Replacing residues in a nanobody against a lipocalin-like protein

The target is a lipocalin-like domain-containing protein from Flavobacteriaceae.

Target sequence, possibly a single domain: MNKKILFFLFGIVLLGCAKNNPEEQLEHLTGYWEIDRVEITEDSVINYKVNATVDYIEFDGEEGFRKKVKPQFDGSYKTSEDIEEISAQIENDSLRLHYKTPFDEWTETVISAEEDKFSVLNRDGKIYHYTKFTSLLDENEEEK

Starting nanobody, numbered sequentially rather than by an antibody scheme: EVQLVESGGGLVQAGGSLRLSCVASGITVSKSLMAWYRQPPGNERDWVATIVLKLTEYADSVKGRFTVSRDNAKNTLYLQMNSLEPEDTATYYCWDNRNRIWGQGTLVTVSS

Computed backbone of the complex, before any changes:
């Protein structure tokens, strides 16, 4: 048995253990998120400030929803009736989010998801980058 | 084979209360996006309330008077309707967004 082959196999195992865990990605998606930037092309990136709209995402297992909300100065959220049901699907190495409304459906592919940021490939071919919404003062009574 | 069966409609006087039920089979009500809609006589179907996970939302016209809830043990969605007005007269429908199905509807008539 070649020692170099053994070391190579050991190295591959270590490199593989930290990436592409769709179940772990899914666990990070619940929360309030604001758009940070959109990559339209490699040379064209739109950077966003908070434009008063935040995405609230919640999952229980593979079933979830997304809702756009507007944080208010008094700690409340102005909401709308636009609620998107989400079904999370894991296909090999990718977490896919299937969105459904009464009249439309589409899929986004999660590229990365961590405690304070995530990014998705949208059906429009652009990459959307989100960061955790930081105004936790506004989340008190409305979370139930 | 998802099925939604509404019940609890009837005739009630203005200011009264009524509770509608929607018994579901083929889905788990507690994890699905469910909604109530209503169709007044001769009019289009209007959204009333939505429940998904911990979130409830209401149309402005019913906010504060209507409450959507569910009973996981009975796999049943409820709509508690208080302070009913004649304008609440409609056929009320349960909606499952995932399968895009309606129940048969239950008629609520609010007399003045």
């Amino acid at each position: 048995m070649n020692k170099k082959i053994l070391f190579f196999l050991f190295g591959i195992v270590l490199l593989g253990c930290a990436k592409n865990n769709p179940e772990e990605q899914l666990e990070h998606l619940t929360g309030y998120w604001e758009i940070d930037r959109v990559e339209i092309t490699e040379d064209s990136v739109i950077n966003y400030k908070v434009n008063a709209t935040v995405d609230y995402i919640e999952f229980d297992g593979e079933e979830g929803f997304r809702k756009k909300v507007k944080p208010q100065f008094d700690g409340s959220y102005k909401t709308s009736e636009d609620i998107e049901e989400i079904s999370a699907q894991i296909e090999n190495d990718s977490l896919r989010l299937h969105y459904k409304t009464p009249f439309d459906e589409w899929t986004e592919t999660v590229i990365s998801a961590e405690e304070d940021k995530f990014s998705v490939l949208n059906r429009d071919g652009k990459i959307y980058h989100y960061t955790k919404f930081t105004s936790l003062l506004d989340e008190n009574e409305e979370e139930k | 084979e998802v099925q939604l069966v509404e019940s609890g409609g009837g005739l009630v006087q203005a200011g009264g209360s009524l509770r509608l039920s929607c018994v579901a089979s083929g889905i788990t009500v507690s994890k699905s996006l469910m909604a109530w809609y209503r169709q007044p006589p001769g009019n289009e179907r209007d959204w009333v309330a939505t429940i998904v996970l911990k979130l409830t939302e209401y149309a402005d016209s019913v906010k504060g008077r209507f409450t959507v809830s569910r009973d996981n043990a009975k796999n049943t969605l409820y709509l508690q309707m208080n302070s009913l007005e004649p304008e609440d007269t409609a056929t009320y429908y349960c909606w499952d967004n995932r399968n895009r199905i309606w129940g048969q509807g239950t008629l609520v008539t609010v007399s003045s």

All structures and outcomes here are computed predictions, not laboratory measurements.

Suppose the binder takes Leu55 to Glu and Arg98 to Gly. What happens to binding? It is predicted to weaken greatly, so the starting design remains the parent. Leu55 rests against target Phe65, Lys67 and Ile83, while Arg98 forms a salt bridge with target Glu63. The mutant has no reliable pose, and either the new charge on a largely hydrophobic patch or the missing bridge could be responsible.

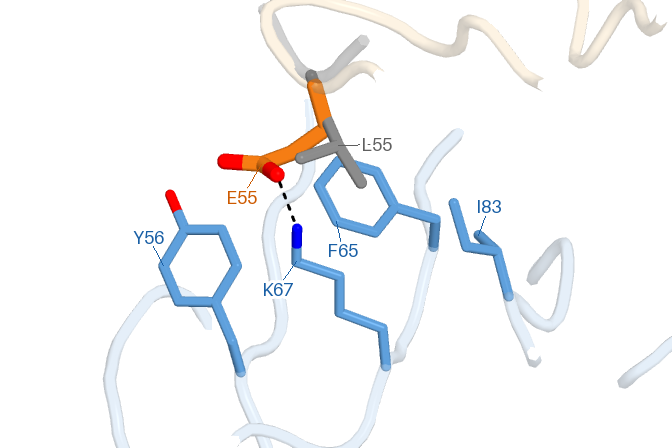
Leu55 to Glu, with the old side chain gray, the new one orange, and target Tyr56, Phe65, Lys67 and Ile83 blue. Throughout, dashed lines are the polar contacts of just the one model drawn; only those that persist from model to model count as bonds in the text.

How does predicted affinity change with binder Arg98 to Ile and Arg100 to Lys? It falls sharply. In the parent, these CDR3 arginines reach target Glu63 and the backbone of target Thr101, Pro102 and Asp104, respectively. Isoleucine cannot form a salt bridge, and lysine offers fewer hydrogen bonds than arginine, which may explain why no convincing complex emerges.

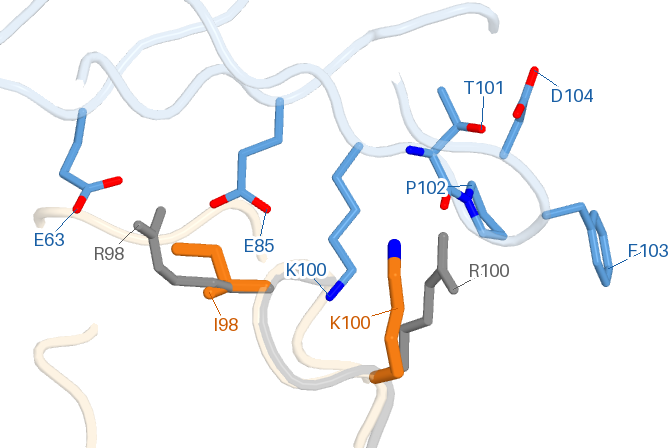
Arg98 to Ile and Arg100 to Lys, overlaid on the parent's pose near target Glu63, Glu85 and Lys100 through Asp104.

True or false: Val52 to Gln with Arg98 to Lys costs the binder affinity. True, and the predicted loss is large. Glutamine puts a longer, polar group where valine meets target Phe65, and lysine keeps arginine's charge but not its shape. The mutant's placement is uncertain, and neither replacement can be singled out.

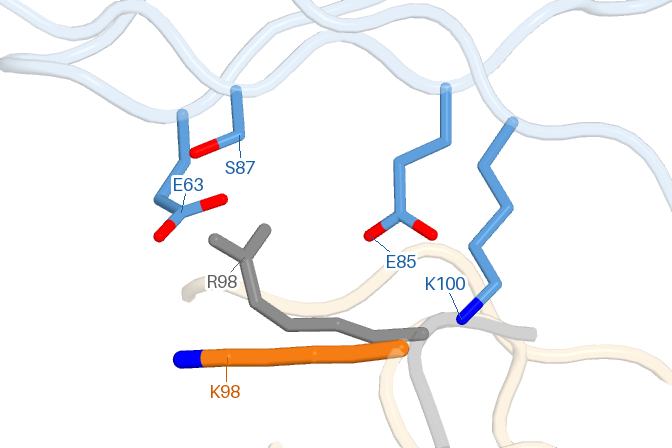
Arg98 to Lys, overlaid on the parent's pose near target Glu63, Glu85, Ser87 and Lys100.

Suppose the binder takes Thr50 to Ser. What happens? Predicted binding changes little, and the parent is kept. Lacking threonine's methyl group, serine only grazes target Ile83. Binder Glu57 loses its hydrogen bond to target Thr79, while binder Lys31 gains contact with target Glu63. The methyl group appears dispensable.

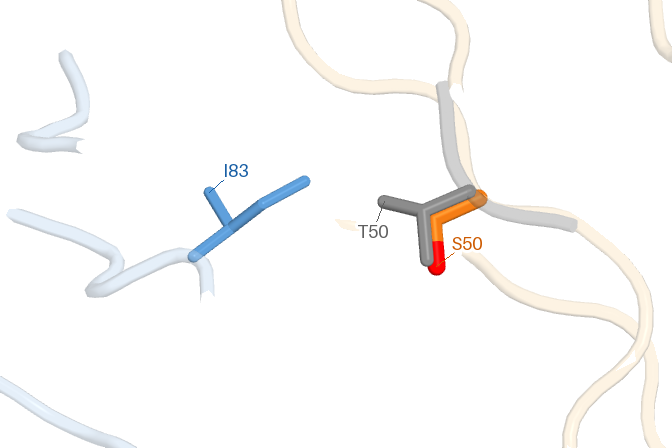
Thr50 to Ser beside target Ile83.

What does binder Val52 to Thr do to predicted affinity? It drops steeply. Threonine is about valine's size but puts a hydroxyl in place of a methyl, and the mutant finds no dependable pose. This suggests that the spot against target Phe65 needs a nonpolar side chain.

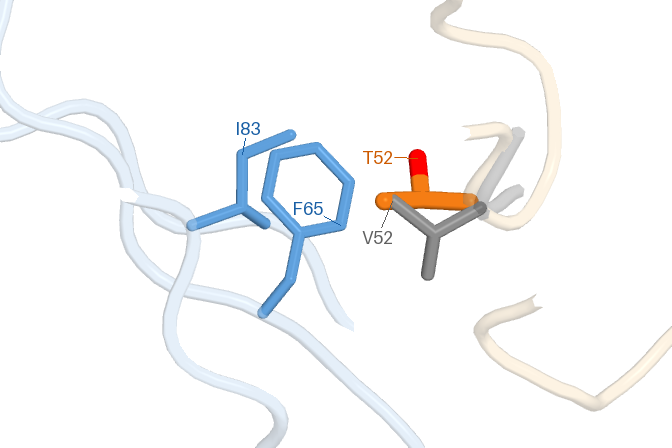
Val52 to Thr, overlaid on the parent's pose near target Phe65 and Ile83.

True or false: Leu33 to Met with Thr50 to Ser costs the binder affinity. False; predicted binding improves, and this mutant becomes the parent. Like leucine, Met33 in CDR1 lies against target Ile83 and Glu85, with a backbone hydrogen bond to the latter. Ser50 alone makes little difference, so methionine probably supplies the gain, perhaps because its flexible chain fits better.

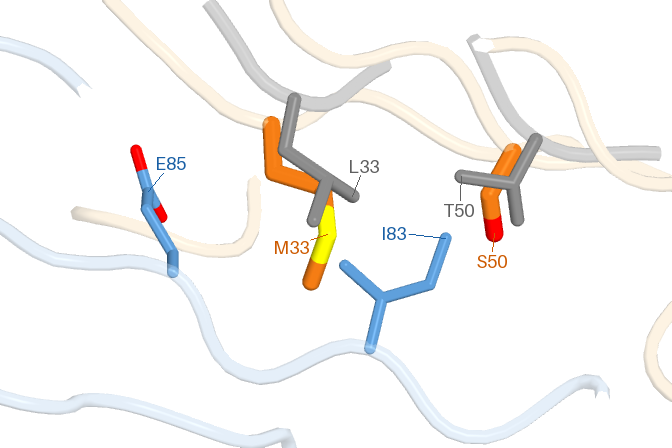
Leu33 to Met and Thr50 to Ser beside target Ile83 and Glu85.

Suppose Asn97 to Lys and Arg98 to Met enter the binder. How does it fare? Modelled binding is far weaker. In the parent, Asn97 hydrogen-bonds to target Glu85 and the backbone of target Lys100, while Arg98 pairs with target Glu63 and Glu85. Methionine lacks the charge and lysine the short amide for these roles, and no clear binding position is found.

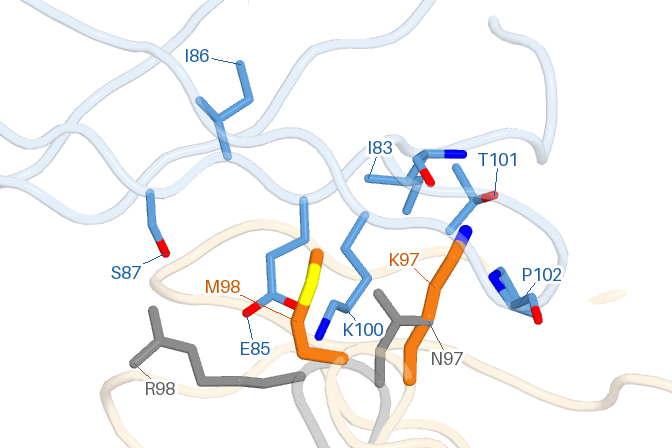
Asn97 to Lys and Arg98 to Met, overlaid on the parent's pose near target Glu85, Ser87 and Lys100.

How does predicted affinity respond to binder Ser32 to Arg? It rises, and the replacement is carried forward. Both side chains only brush target Glu85, so the benefit may be indirect. Neighbouring binder Lys31 gains a salt bridge to target Asp60 and contact with target Glu63, although binder Arg98 loses its backbone hydrogen bond to target Glu85.

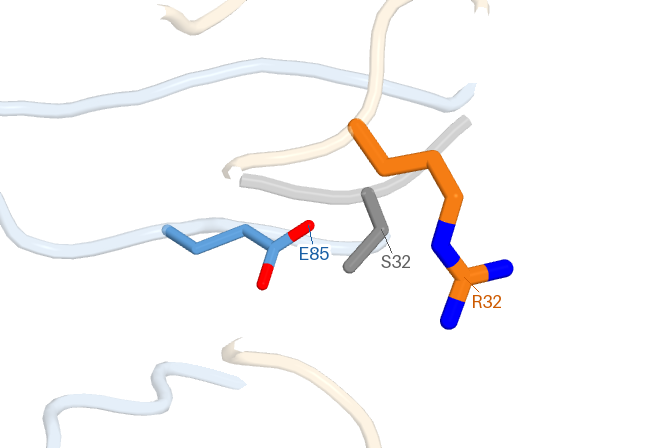
Ser32 to Arg beside target Glu85.

True or false: Leu55 to Tyr costs the binder affinity. True; much of the predicted binding is lost. Tyrosine keeps leucine's contacts with target Phe65 and Ile83 and adds target Lys67. However, binder Val52 and Glu57 lose touch with target Ile83, and binder Leu53 with target Glu63. In this parent, the larger ring may unsettle CDR2.

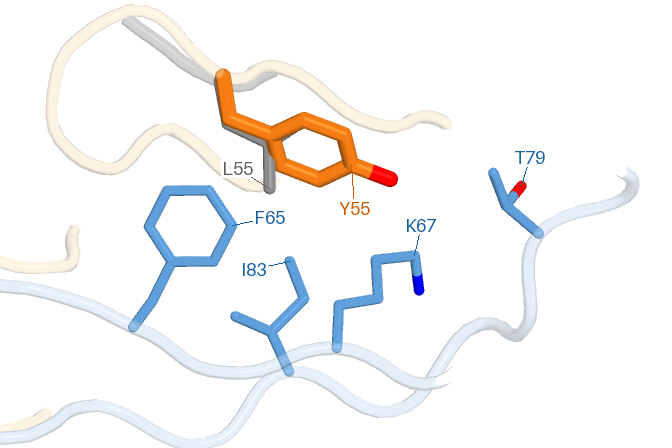
Leu55 to Tyr among target Phe65, Lys67, Thr79 and Ile83.

Suppose the binder takes Leu53 to Ala and Asn97 to Glu. What follows? Binding is expected to weaken severely. Leu53 spans target Glu58, Phe59, Asp60, Glu63 and Phe65, a surface too broad for alanine, while Glu97 would bring negative charge toward target Glu85. Either could explain the lack of a settled pose.

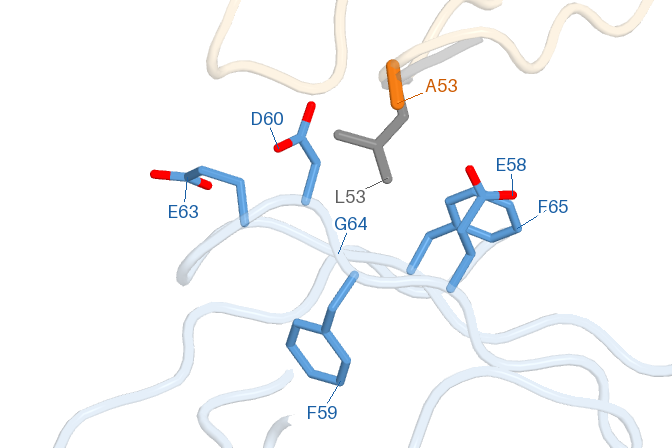
Leu53 to Ala, overlaid on the parent's pose near target Glu58, Phe59, Asp60, Glu63 and Phe65.

What change in predicted affinity comes from binder Lys31 to Leu and Arg100 to Lys? It falls a long way. Leucine cannot keep the salt bridge to target Asp60, and lysine may not reproduce arginine's hydrogen bonds to the target backbone. The mutant cannot be placed reliably, and the two effects remain entangled.

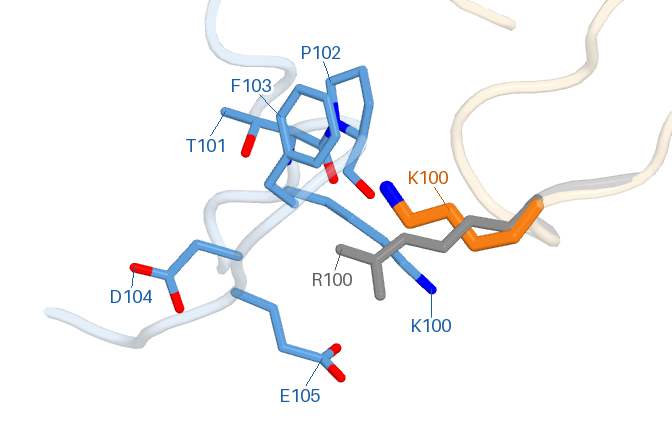
Arg100 to Lys, overlaid on the parent's pose near target Lys100 through Glu105.

True or false: Lys54 to Ser with Leu55 to Tyr costs the binder affinity. False; it gains predicted affinity and becomes the parent. Tyr55 again meets target Phe65, Lys67 and Ile83, and binder Asp60 no longer sits near the like-charged target Glu81. Since Tyr55 alone does badly in the same parent, Ser54 makes the difference in this pairing. Neither lysine nor serine there touches the target steadily, so direct contacts do not explain the rescue.

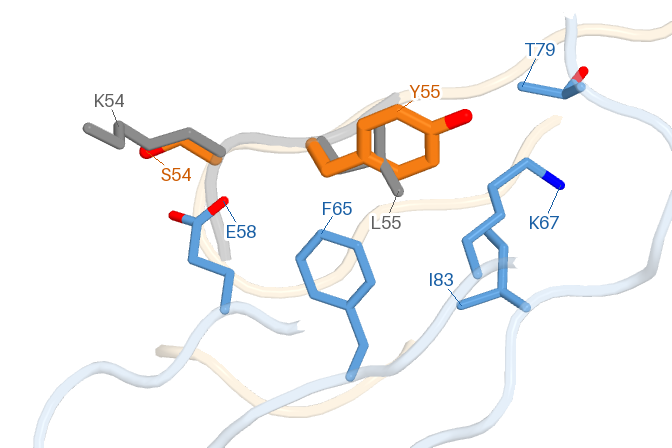
Lys54 to Ser and Leu55 to Tyr near target Glu58, Phe65, Lys67, Thr79 and Ile83.

Suppose Glu57 to Asn and Asn97 to Tyr enter the binder. What happens? Predicted binding weakens drastically. Glu57 has a salt bridge to target Lys67 and, in this parent, a hydrogen bond to target Thr79. Asparagine forfeits the charge, while tyrosine may be too bulky beside target Glu85. No trustworthy pose results.

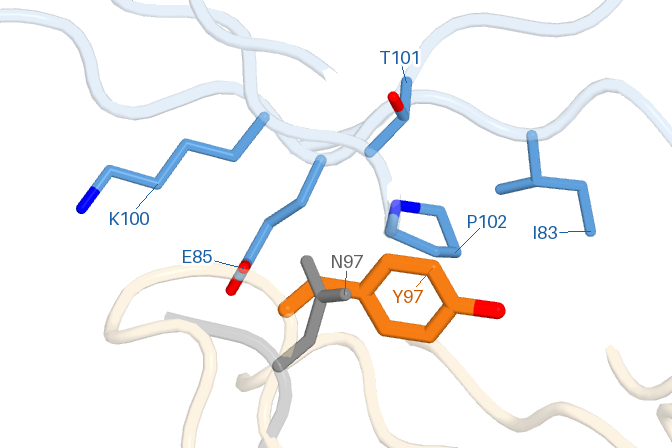
Asn97 to Tyr near target Ile83, Glu85 and Lys100 through Pro102.

How does predicted affinity move with binder Asn97 to Met and Arg100 to Gly? It plunges. Both replacements remove side chains that hydrogen-bond to the target backbone between Lys100 and Asp104. Losing these anchors plausibly accounts for the poorly defined complex.

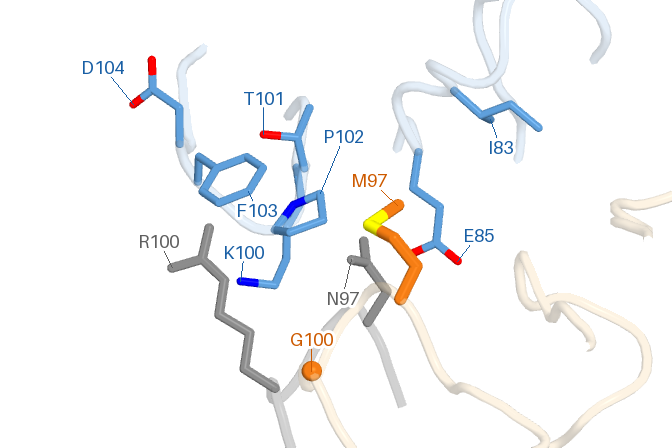
Asn97 to Met and Arg100 to Gly near target Glu85 and Lys100 through Asp104.

True or false: Lys31 to Ile with Arg100 to Tyr costs the binder affinity. True, by a wide predicted margin. Ile31 still touches target Glu63 but loses the bridge to target Asp60. Tyr100 removes a positive charge near target Lys100 and keeps hydrogen bonds to the backbone of target Thr101 and Asp104, but not Pro102. The losses apparently outweigh both that relief and a new hydrogen bond from binder Ser54 to target Glu58.

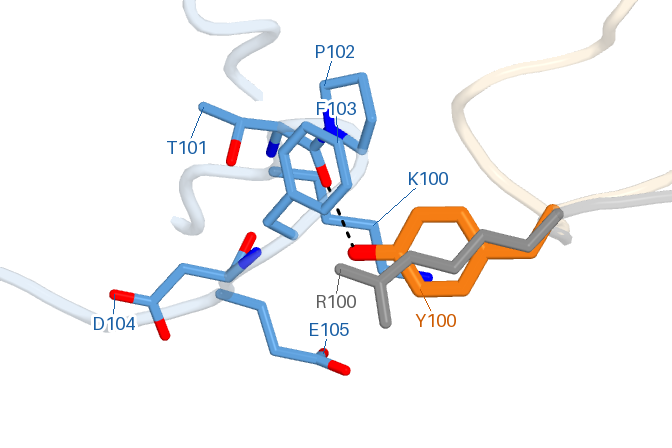
Arg100 to Tyr beside target Lys100 through Glu105.

Suppose the binder takes Leu53 to Lys and Tyr55 to Asp. What becomes of binding? It is predicted to be much weaker. Both parent residues cover target Phe65, and the mutant has no well-defined pose. Charged groups are costly to bury against an aromatic ring, which may outweigh any attraction between lysine and the target's nearby acidic residues.

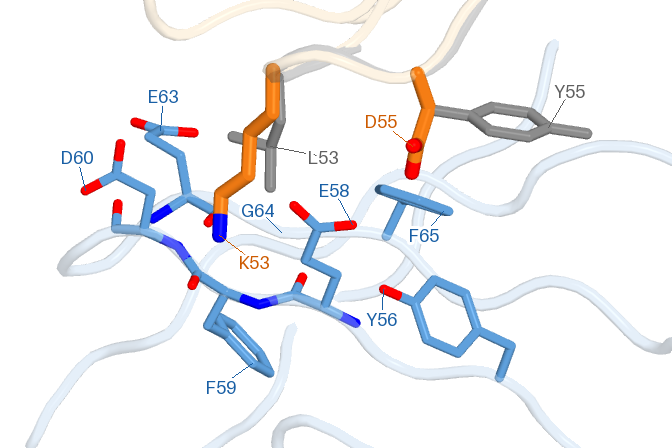
Leu53 to Lys and Tyr55 to Asp, overlaid on the parent's pose near target Glu58, Asp60, Glu63 and Phe65.

What do binder Val52 to Trp and Asn97 to Tyr do to predicted affinity? It falls heavily. Large rings replace a compact contact with target Phe65 and a small amide bonded to target Glu85 and Lys100. Crowding at either site is plausible, though the mutant's pose is too uncertain to tell.

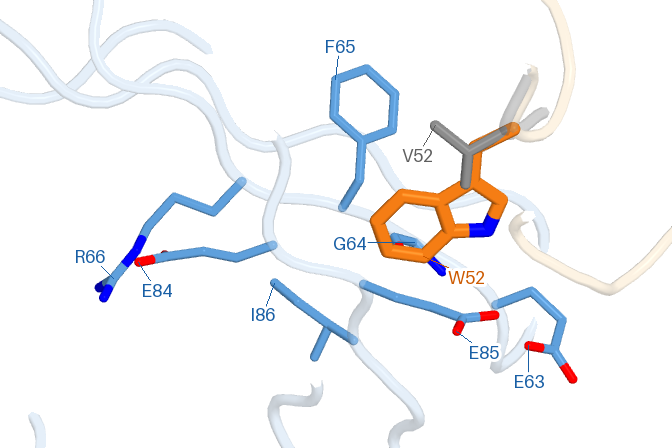
Val52 to Trp, overlaid on the parent's pose near target Glu63, Phe65 and Glu85.

The best design carries Ser32 to Arg, Leu33 to Met, Thr50 to Ser, Lys54 to Ser and Leu55 to Tyr. Its interface is confidently modelled, and it is predicted to bind far better than the starting nanobody.

Its sequence is: EVQLVESGGGLVQAGGSLRLSCVASGITVSKRMMAWYRQPPGNERDWVASIVLSYTEYADSVKGRFTVSRDNAKNTLYLQMNSLEPEDTATYYCWDNRNRIWGQGTLVTVSS

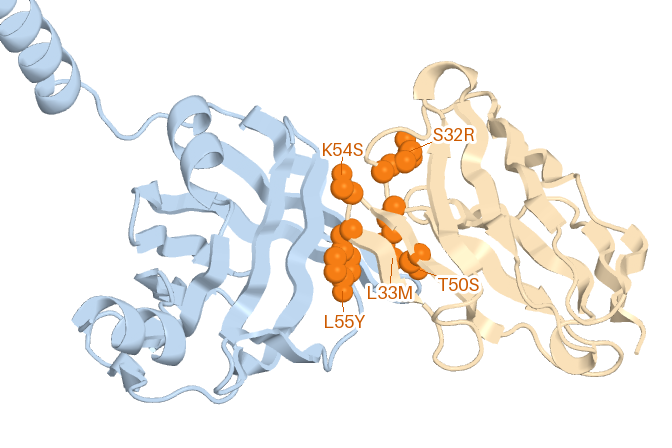
The final complex, with the target pale blue, the binder pale orange and the replaced side chains as orange spheres.

Against this target, the predictions favor a hydrophobic centre bordered by polar contacts. Binder Met33, Val52, Leu53 and Tyr55 cover the patch around target Phe65 and Ile83, with a small nonpolar residue preferred at 52 and tyrosine at 55 favored only alongside Ser54. Around them, binder Lys31 pairs with target Asp60, apparently helped by binder Arg32; binder Glu57 pairs with target Lys67; and binder Arg98 pairs with target Glu63 and Glu85. Binder Asn97 and Arg100 hydrogen-bond to the target backbone.

The predictions favor keeping the binder's charges at 31 and 57, its amide at 97 and its arginines at 98 and 100, although these positions change only in double mutants, so their individual worth is inferred. They disfavor a polar residue at 52 and, less certainly, charges at 53 or 55 and bulky rings at 52 or 97.